# Reshaping a nanobody against a bacterial NIPSNAP protein

The target is a bacterial NIPSNAP domain-containing protein.

Target sequence: MDWGLHERKEGAMIVELRTYRLKAGCCEAFLEAFRAKSMPAHAEIGMKIAGPWVSLEEPDTFFFMRGFPDMESREPMKAKFYEGELWKRELEAQLMPMIVSYEVVLVEMREDGVKWT

Starting nanobody, numbered sequentially: QVQLQESGGGLVQPGGSLRLSCAASGSISSSDTVGWYRQAPGKQREPVAISTSGGTLVYAEPVKGRFTISRDNAQNKVYLQMNSLKPEDTAVYYCWLWRPGYDYDSWGQGTQVTVSS

Co-folded model of the target and the binder:
């Protein structure tokens, strides 16, 4: 009897591979706020984070991964963060002027394939 | 997807003023982040003015006190009033809209502003 075991139930998760290119000189300040405020708020909502990692070759460029249990939960969980008071009253105005561009690559991976924070 | 179209660019003498307009093809929500970026020849595109989802107006340092962003959500318009223009303000100006929970941003095609002595 099949109990609904599908290929996606075996610890699979949806992960955003994110690259941020920042204005010159902004990386330290950005990452200070990211580590101190963004990451804990993500964890509180249940979004997983790996990184951040600073580029060794491109100045003011960093990377991180943001993980979700499935595709359906991705938009609602992000909405909780971006519609939350921390983002709206503090982080948006602080961080957005530092961002030149960002890129997102969406992948599926095993949860145990990455050390999450 | 929201489409954006800028207008109001042109040639102006130093010290002059221009008002840029951006028409959106769809609704602009109070929870959308909107702004203006610019790209000067040979330079990376950079943020100029941002109206955040939290209601904060943020300006790049070189334009503070001279530029004013405003939005009319009922008319689906975003504006940039540019006063005391300098040759350094010469660039293509892009209207920008961001919906963070959807990793969605939209860009206008740009309008040229040339400040020539």
């Amino acid at each position: 009897m099949d109990w609904g075991l599908h290929e996606r139930k075996e610890g699979a998760m949806i992960v955003e591979l994110r690259t941020y290119r920042l204005k010159a000189g902004c990386c330290e300040a950005f990452l200070e706020a990211f580590r101190a405020k963004s990451m804990p708020a993500h964890a509180e909502i249940g979004m997983k984070i790996a990184g951040p990692w600073v580029s060794l070759e491109e100045p003011d460029t960093f990377f991180f991964m943001r993980g979700f249990p499935d595709m359906e939960s991705r938009e609602p969980m992000k909405a909780k963060f971006y519609e939350g008071e921390l983002w709206k009253r503090e982080l948006e105005a602080q961080l957005m002027p530092m961002i030149v561009s960002y890129e997102v690559v969406l992948v599926e991976m095993r949860e145990d394939g990455v050390k999450w924070t | 997807q929201v489409q954006l179209q800028e207008s109001g660019g042109g040639l102006v003498q130093p010290g002059g003023s221009l008002r840029l307009s951006c028409a959106a093809s769809g609704s602009i929500s109070s929870s959308d982040t909107v702004g203006w970026y610019r790209q000067a020849p040979g330079k990376q595109r950079e943020p100029v003015a941002i109206s955040t989802s939290g209601g904060t107006l943020v300006y790049a340092e070189p334009v503070k006190g001279r530029f004013t962003i405003s939005r009319d959500n009922a008319q689906n318009k975003v504006y940039l009033q540019m006063n005391s223009l300098k040759p350094e303000d010469t660039a293509v100006y892009y209207c920008w809209l961001w919906r963070p929970g959807y990793d969605y941003d939209s860009w206008g095609q740009g309008t040229q502003v040339t400040v020539s002595s």

Every structure and outcome here reflects a computer's view of the interface, not a laboratory measurement.

## Design 1

Does p.Tyr102Phe/p.Asp103Ser cost the starting nanobody, our first baseline, any predicted binding?

Result: Yes, predicted binding drops. In the binder's CDR3, Asp103 forms salt bridges with the target's Arg18, Arg74 and Lys78, which neutral serine cannot keep. Phe102 also only grazes target Glu75, where tyrosine rested. The lost charge pairs are the likelier cause.

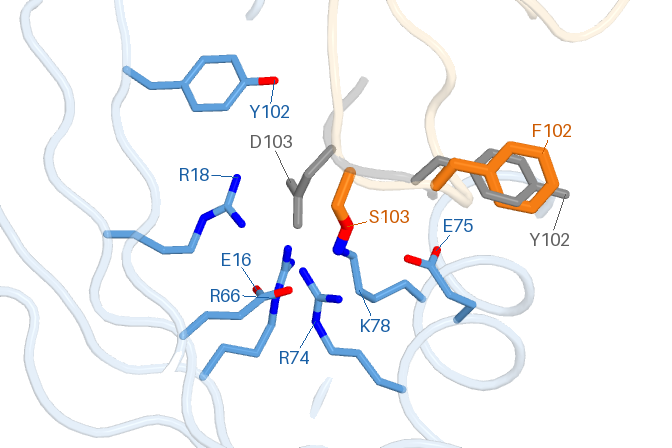
The p.Tyr102Phe/p.Asp103Ser sites, old side chains gray and new ones orange, with target residues including Arg18, Arg74, Glu75 and Lys78 in blue. Only one of the repeated predictions is pictured each time, with dashes for its possible hydrogen bonds; the discussion ignores those that don't recur across predictions.

## Design 2

True or false: p.Pro100Arg/p.Asp105Val is predicted to favor binding over the baseline.

Result: False; it is predicted to disfavor binding. In CDR3, Arg100 keeps proline's contact with target Tyr82 and reaches Glu83, while Val105 settles against target Tyr102. These added contacts don't explain the decline, though proline's rigidity may matter.

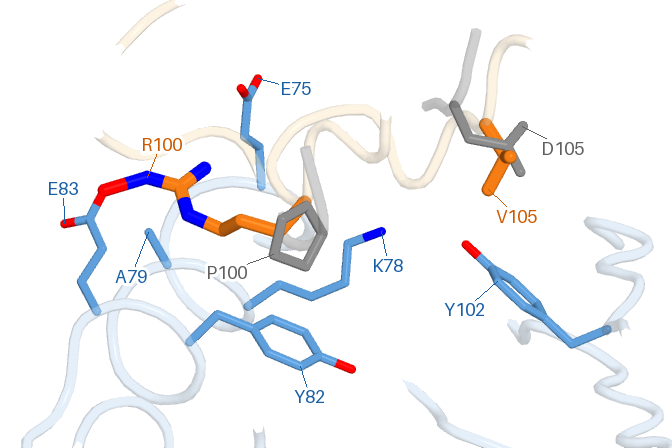
The p.Pro100Arg/p.Asp105Val sites with target Tyr82, Glu83 and Tyr102.

## Design 3

What would you anticipate for p.Thr33Tyr/p.Val58Arg?

Result: A steep predicted decline, with no reliable binding arrangement. In the baseline, CDR1's Thr33 hydrogen-bonds to target Glu92, and CDR2's Val58 lies against target Ala93 and Pro97. Tyrosine may be too bulky, or arginine ill suited to that nonpolar patch.

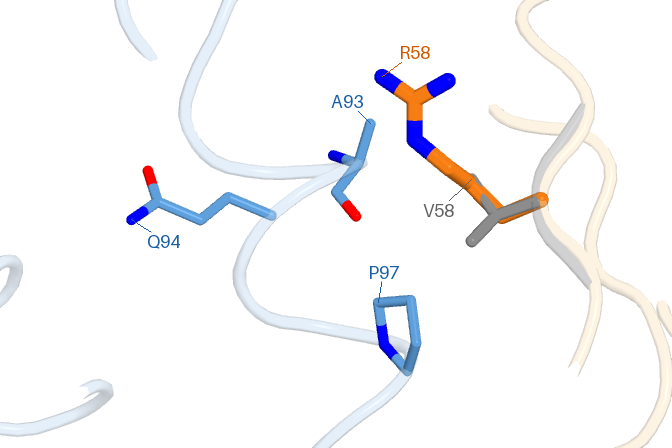
The p.Val58Arg site, overlaid on the baseline pose, with target Ala93, Gln94 and Pro97.

## Design 4

With p.Thr33Tyr/p.Trp98Ile, would modelled binding get stronger?

Result: No, it weakens sharply, and the binder cannot be placed with confidence. CDR3's Trp98 normally touches target Tyr82, Trp87 and Met96 and hydrogen-bonds to target Tyr102. Isoleucine lacks both the ring and the hydrogen-bond donor. Tyr33, shared with design 3, is also suspect.

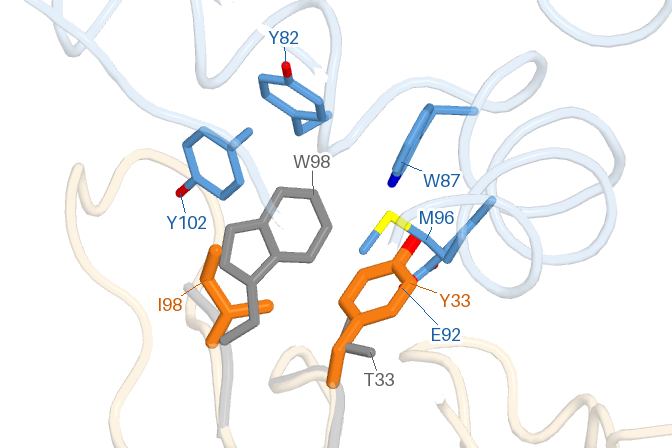
The p.Thr33Tyr/p.Trp98Ile sites, overlaid on the baseline pose, with target Trp87, Glu92, Met96 and Tyr102.

## Design 5

Is p.Gly54Tyr/p.Gly101Ser predicted to bind more tightly or more loosely than the baseline?

Result: More tightly, in the model. In CDR2, Tyr54 trades glycine's backbone hydrogen bond to target Glu92 for contact with Lys88 and Arg89, hydrogen-bonding to the latter. In CDR3, Ser101 turns a glancing contact into a backbone hydrogen bond to target Lys78 and packing against Ala79. Either could help, and both enter the new baseline.

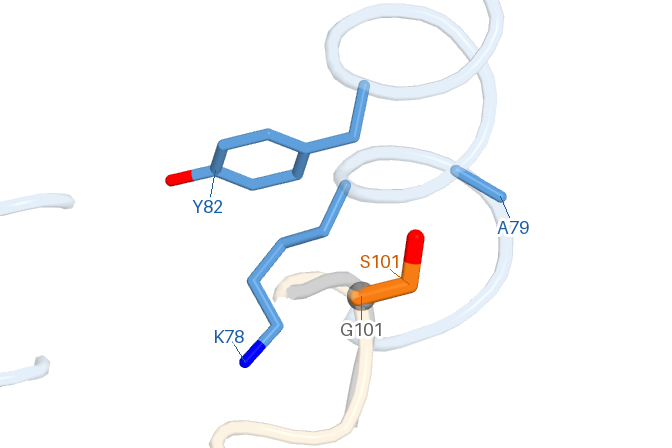
The p.Gly101Ser site with target Lys78, Ala79 and Tyr82.

## Design 6

Does p.Tyr54Gly/p.Trp98Phe cost us any predicted binding?

Result: No cost; predicted binding roughly holds, and the baseline stays. Gly54 only brushes target Lys88 and Glu92. Phe98 loses target Trp87 and the hydrogen bond to target Tyr102, but still lies against that tyrosine and Met96. A smaller aromatic ring apparently suffices.

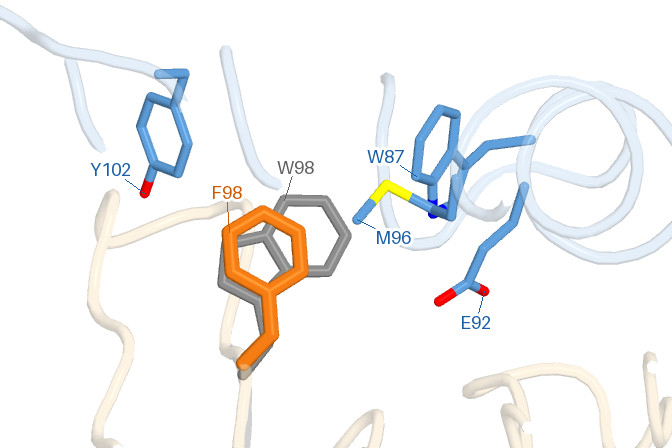
The p.Trp98Phe site with target Trp87, Met96 and Tyr102.

## Design 7

True or false: p.Thr52Phe/p.Thr56Lys should favor binding in the model.

Result: False; predicted binding suffers badly. Both CDR2 positions keep their contacts, and Phe52 adds target Met96. However, the binder's framework residues Tyr37, Gln44 and Pro47 lose their contacts with target Ile99, Val100 and Lys23, respectively. The extra bulk may lever the framework away.

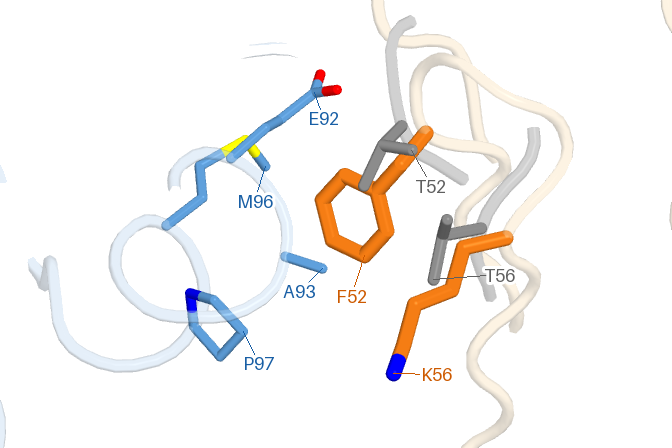
The p.Thr52Phe/p.Thr56Lys sites with target Glu92, Ala93 and Met96.

## Design 8

If you tried p.Thr52His/p.Asp103Phe, what would you expect?

Result: A large computed decline, without a dependable pose. Histidine puts a ring where the binder's small Thr52 meets target Glu92 and Ala93. Phenylalanine removes the charge behind Asp103's salt bridges. Either could be responsible.

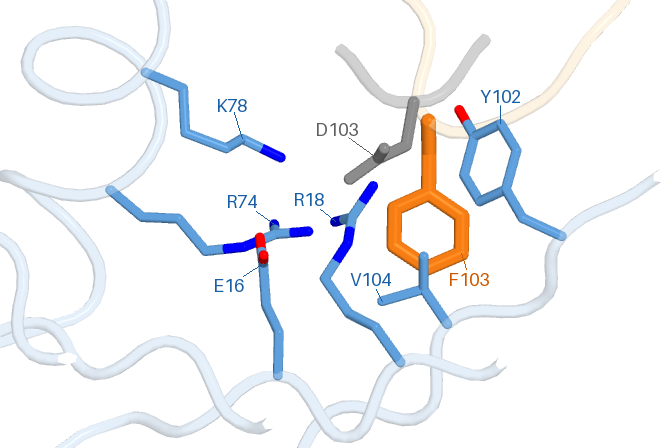
The p.Asp103Phe site, overlaid on the baseline pose, with target Arg18, Arg74 and Lys78.

## Design 9

Would p.Pro100Phe/p.Ser101Gly strengthen predicted binding?

Result: No, it weakens in the model. Phe100 spreads beyond target Tyr82 to Lys78, Ala79 and Glu83, but Gly101 loses serine's contacts and the binder's Asp103 loses its salt bridge to target Arg18. Broader packing may come at the expense of the loop's polar contacts.

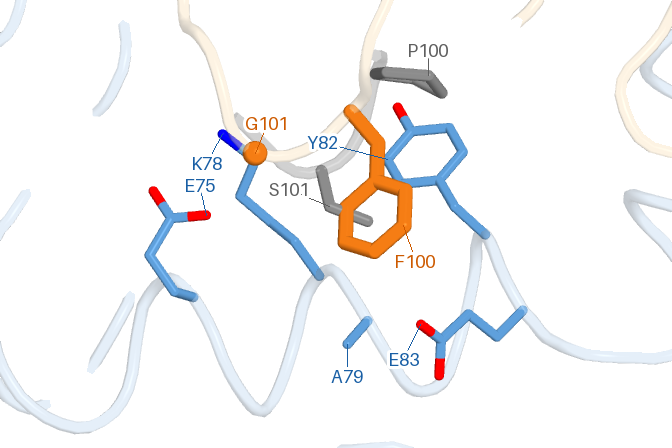
The p.Pro100Phe/p.Ser101Gly sites with target Lys78, Ala79, Tyr82 and Glu83.

## Design 10

Should p.Thr52Glu/p.Asp103Tyr bind more tightly or more loosely, as modelled?

Result: Far more loosely, and no trustworthy complex emerges. Glu52 would bring a negative charge beside target Glu92, while Tyr103 would remove one from the target's basic cluster. Both changes look electrostatically unfavorable.

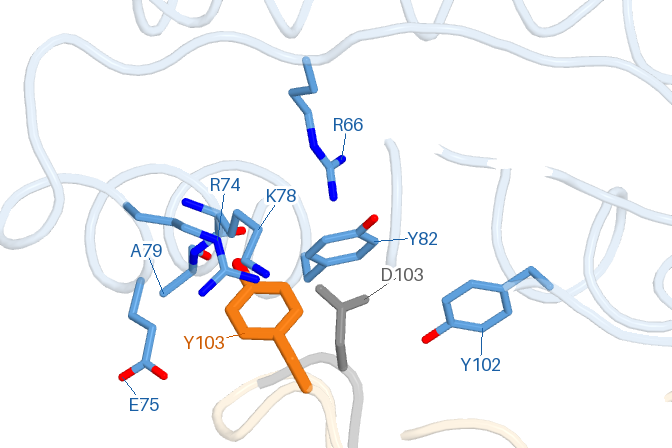
The p.Asp103Tyr site, overlaid on the baseline pose, with target Arg74, Lys78 and Tyr102.

## Design 11

Is there a predicted price for p.Ser53Asn/p.Ser101Phe?

Result: Yes, a heavy one, and the modelled pose is uncertain. CDR2's Ser53 holds target Glu92 through both backbone and side-chain hydrogen bonds, a geometry the larger asparagine may not match. Phe101 would also bring a nonpolar ring to a highly charged target helix.

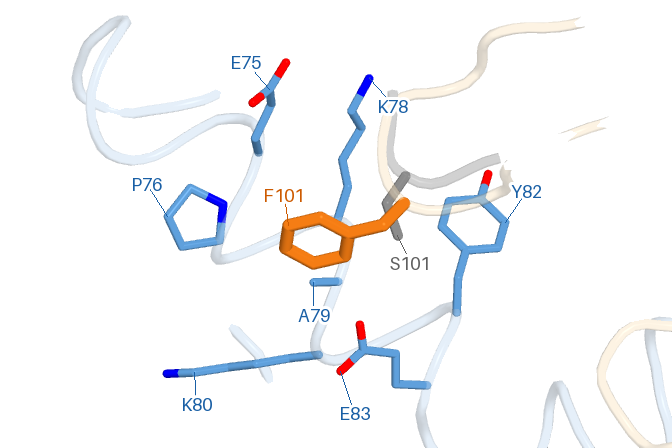
The p.Ser101Phe site, overlaid on the baseline pose, with target Glu75, Lys78, Ala79 and Glu83.

## Design 12

True or false: p.Pro100Phe/p.Asp103Tyr improves computed binding.

Result: False; computed binding falls. Phe100 again spreads along the target helix, adding a backbone hydrogen bond to Lys78. Tyr103 pairs backbones with target Val104 and touches Leu106, but aspartate's salt bridges are gone, as are the binder's Ser101 contacts. The new packing seems not to repay those losses.

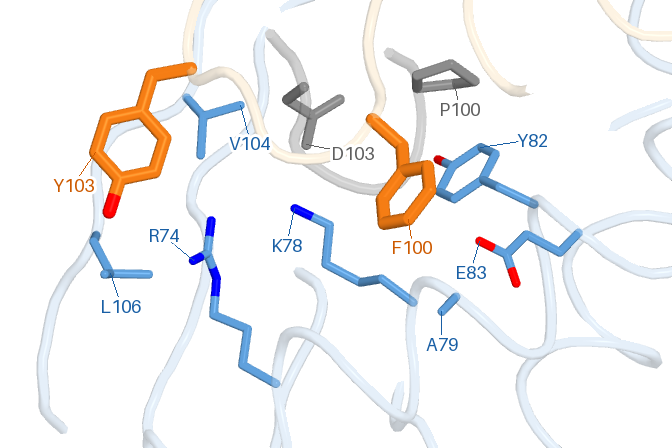
The p.Pro100Phe/p.Asp103Tyr sites, with the old binder overlaid on the new pose, near target Lys78, Tyr82, Val104 and Leu106.

## Design 13

What outcome would you anticipate from p.Ser53Asp/p.Thr56Ser?

Result: A large predicted decline. Asp53 gains a salt bridge to target Lys88 but gives up both hydrogen bonds to Glu92, which it would tend to repel. Ser56 loses threonine's contact with target Ala93, and the binder's Thr52 leaves that residue too. CDR2 appears to slip from its seat.

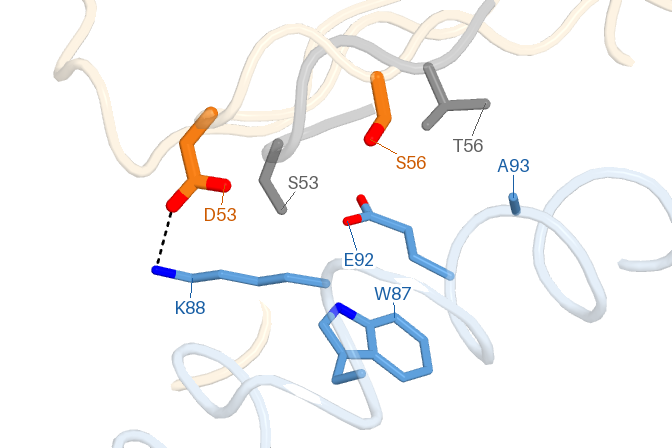
The p.Ser53Asp/p.Thr56Ser sites with target Lys88, Glu92 and Ala93.

## Design 14

If the binder carried p.Ser53Ile/p.Ser101Ile, would predicted binding get stronger?

Result: No, it is predicted to be much weaker. The pose moves, and neither isoleucine finds a lasting partner. The serines' hydrogen bonds to target Glu92 and Lys78 disappear, suggesting that at least one site suits a branched, nonpolar side chain poorly.

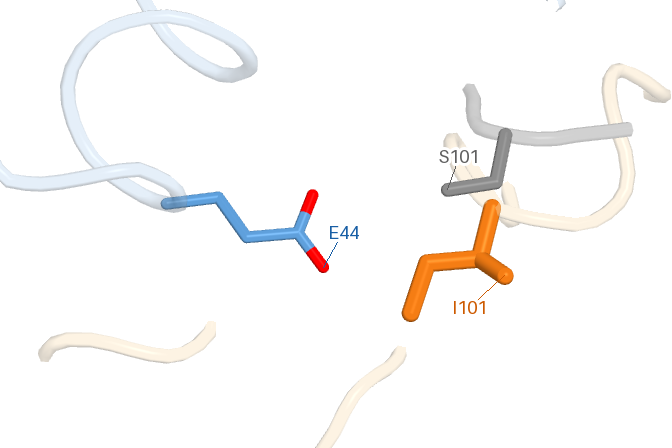
The p.Ser101Ile site, with the old binder overlaid on the new pose, near target Glu44.

## Design 15

Does the model have p.Tyr54Trp/p.Pro100His binding more tightly or more loosely?

Result: More loosely, by prediction. Trp54 stays against target Lys88 and Arg89 but loses tyrosine's hydrogen bond. His100 adds target Trp87, Met96 and a hydrogen bond to Glu92, while the binder's Trp98 loses touch with Trp87. Histidine may be displacing its neighbor, though the contacts don't settle the cause.

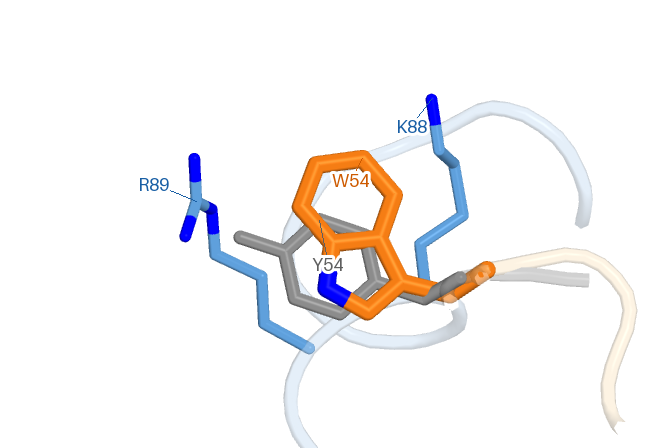
The p.Tyr54Trp site with target Lys88 and Arg89.

## Design 16

Does p.Ser101Met/p.Asp103Tyr cost anything in modelled binding?

Result: Yes, a great deal, and the model finds no convincing pose. Methionine replaces the small, polar Ser101 beside target Lys78 and Ala79. Tyr103 again removes the acid facing the target's basic cluster, a loss shared by several declining designs.

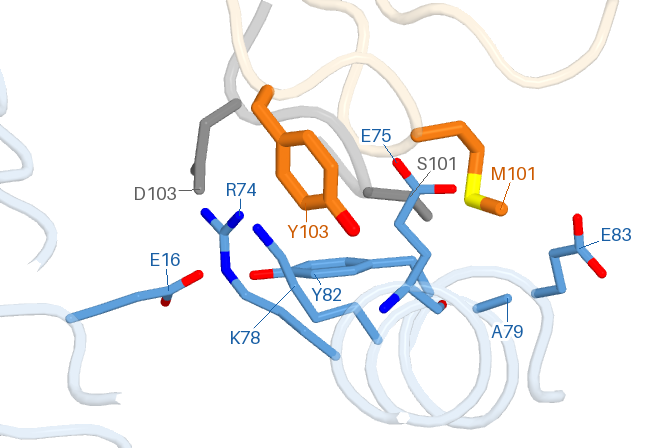
The p.Ser101Met/p.Asp103Tyr sites with target Arg74, Lys78 and Ala79.

## Design 17

True or false: p.Tyr54Ile/p.Trp98Phe is predicted to favor binding.

Result: True; predicted binding improves, and this becomes the baseline. Ile54 rests against target Lys88 and Arg89, probably along their hydrocarbon stems, without a hydrogen bond. Phe98 keeps target Met96 and Tyr102. Design 6 differs only in having Gly54 and merely breaks even, so isoleucine accounts for the gap between them.

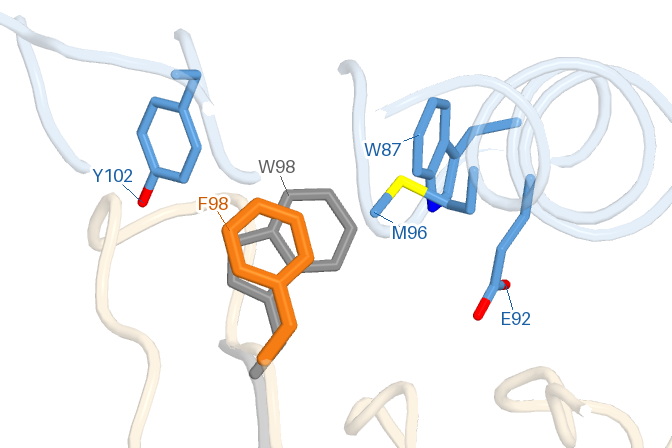
The p.Trp98Phe site with target Trp87, Met96 and Tyr102.

## Design 18

If you tried p.Thr52Asp/p.Ser101Phe, what would you anticipate?

Result: A severe predicted decline, with no credible docking. Asp52 would place an acid beside target Glu92, echoing design 10. Phe101 repeats design 11's nonpolar ring on the charged helix. Their effects cannot be separated.

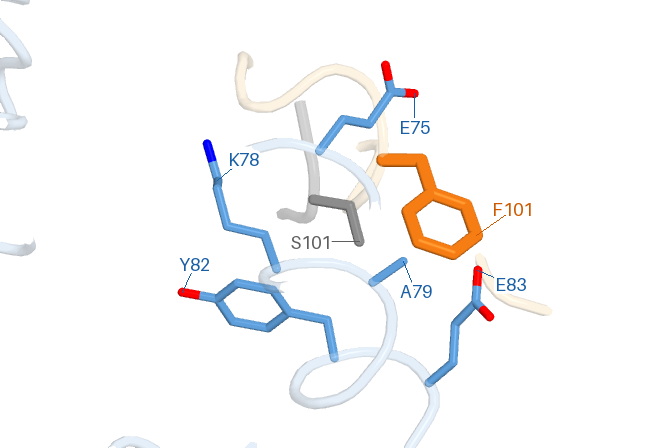
The p.Ser101Phe site, overlaid on the baseline pose, with target Glu75, Lys78, Ala79 and Glu83.

## Design 19

Would p.Thr33Leu/p.Ser101Arg make predicted binding stronger?

Result: Yes, it gets stronger in the model, and both substitutions are kept. Leu33 exchanges threonine's hydrogen bond for packing against target Glu92 and Met96. Arg101 gives up the backbone bond to target Lys78 but forms salt bridges with Glu75 and Glu83 and lies along Ala79 and Tyr82. Position 101 thus has room for a long side chain, perhaps best a positive one. The gain comes despite the binder's Asp103 losing target Arg74, and neither substitution can claim it alone.

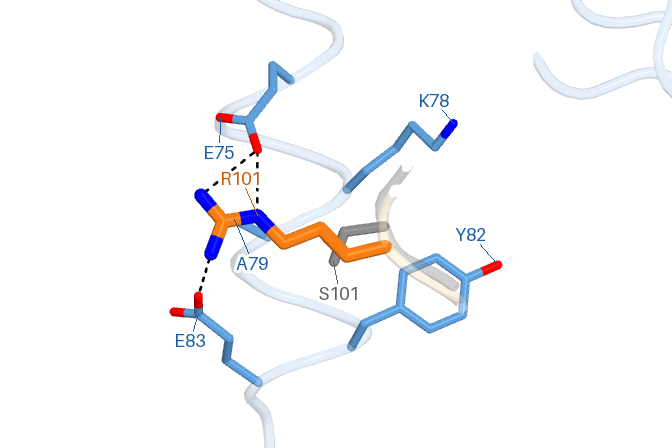
The p.Ser101Arg site with target Glu75, Ala79, Tyr82 and Glu83.

## What the predictions favor

Design 19 is the best overall, with a confidently modelled interface and far better predicted binding than the start. It carries p.Thr33Leu/p.Gly54Ile/p.Trp98Phe/p.Gly101Arg.

Final sequence: QVQLQESGGGLVQPGGSLRLSCAASGSISSSDLVGWYRQAPGKQREPVAISTSIGTLVYAEPVKGRFTISRDNAQNKVYLQMNSLKPEDTAVYYCWLFRPRYDYDSWGQGTQVTVSS

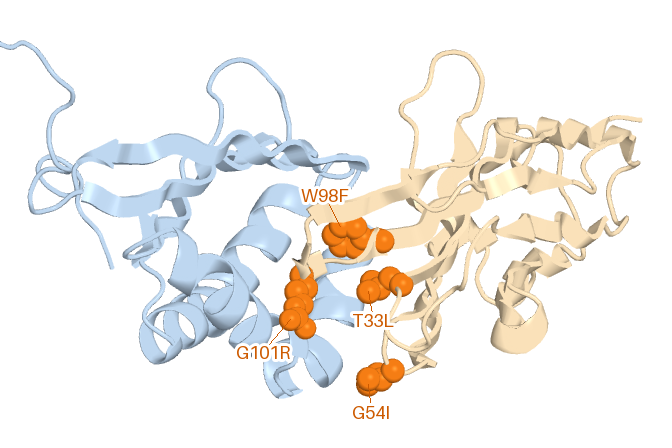
The final complex, target pale blue and binder pale orange, with side chains that differ from the start as orange spheres.

In CDR3, the predictions favor matched charges: binder Asp103 facing target Arg18 and Lys78, and binder Arg101 between target Glu75 and Glu83. In CDR2, they favor small, neutral Thr52 and Ser53 at target Glu92, with the binder's Ile54 against target Lys88 and Arg89.

Between these polar anchors, the target's Met96 and Pro97 are covered by the binder's nonpolar Leu33, Ile50, Val58, Trp96 and Phe98. The binder's Pro100 meets target Tyr82 and Trp87, and its framework residues Tyr37, Gln44 and Pro47 extend the interface.

Because substitutions come in pairs, the warnings are inferences. The predictions argue against removing the binder's Asp103 or Pro100, putting acids or larger residues at 52 and 53, tyrosine at 33, and large nonpolar side chains at 101. Above all, they disfavor new contacts that come at the expense of the existing anchors.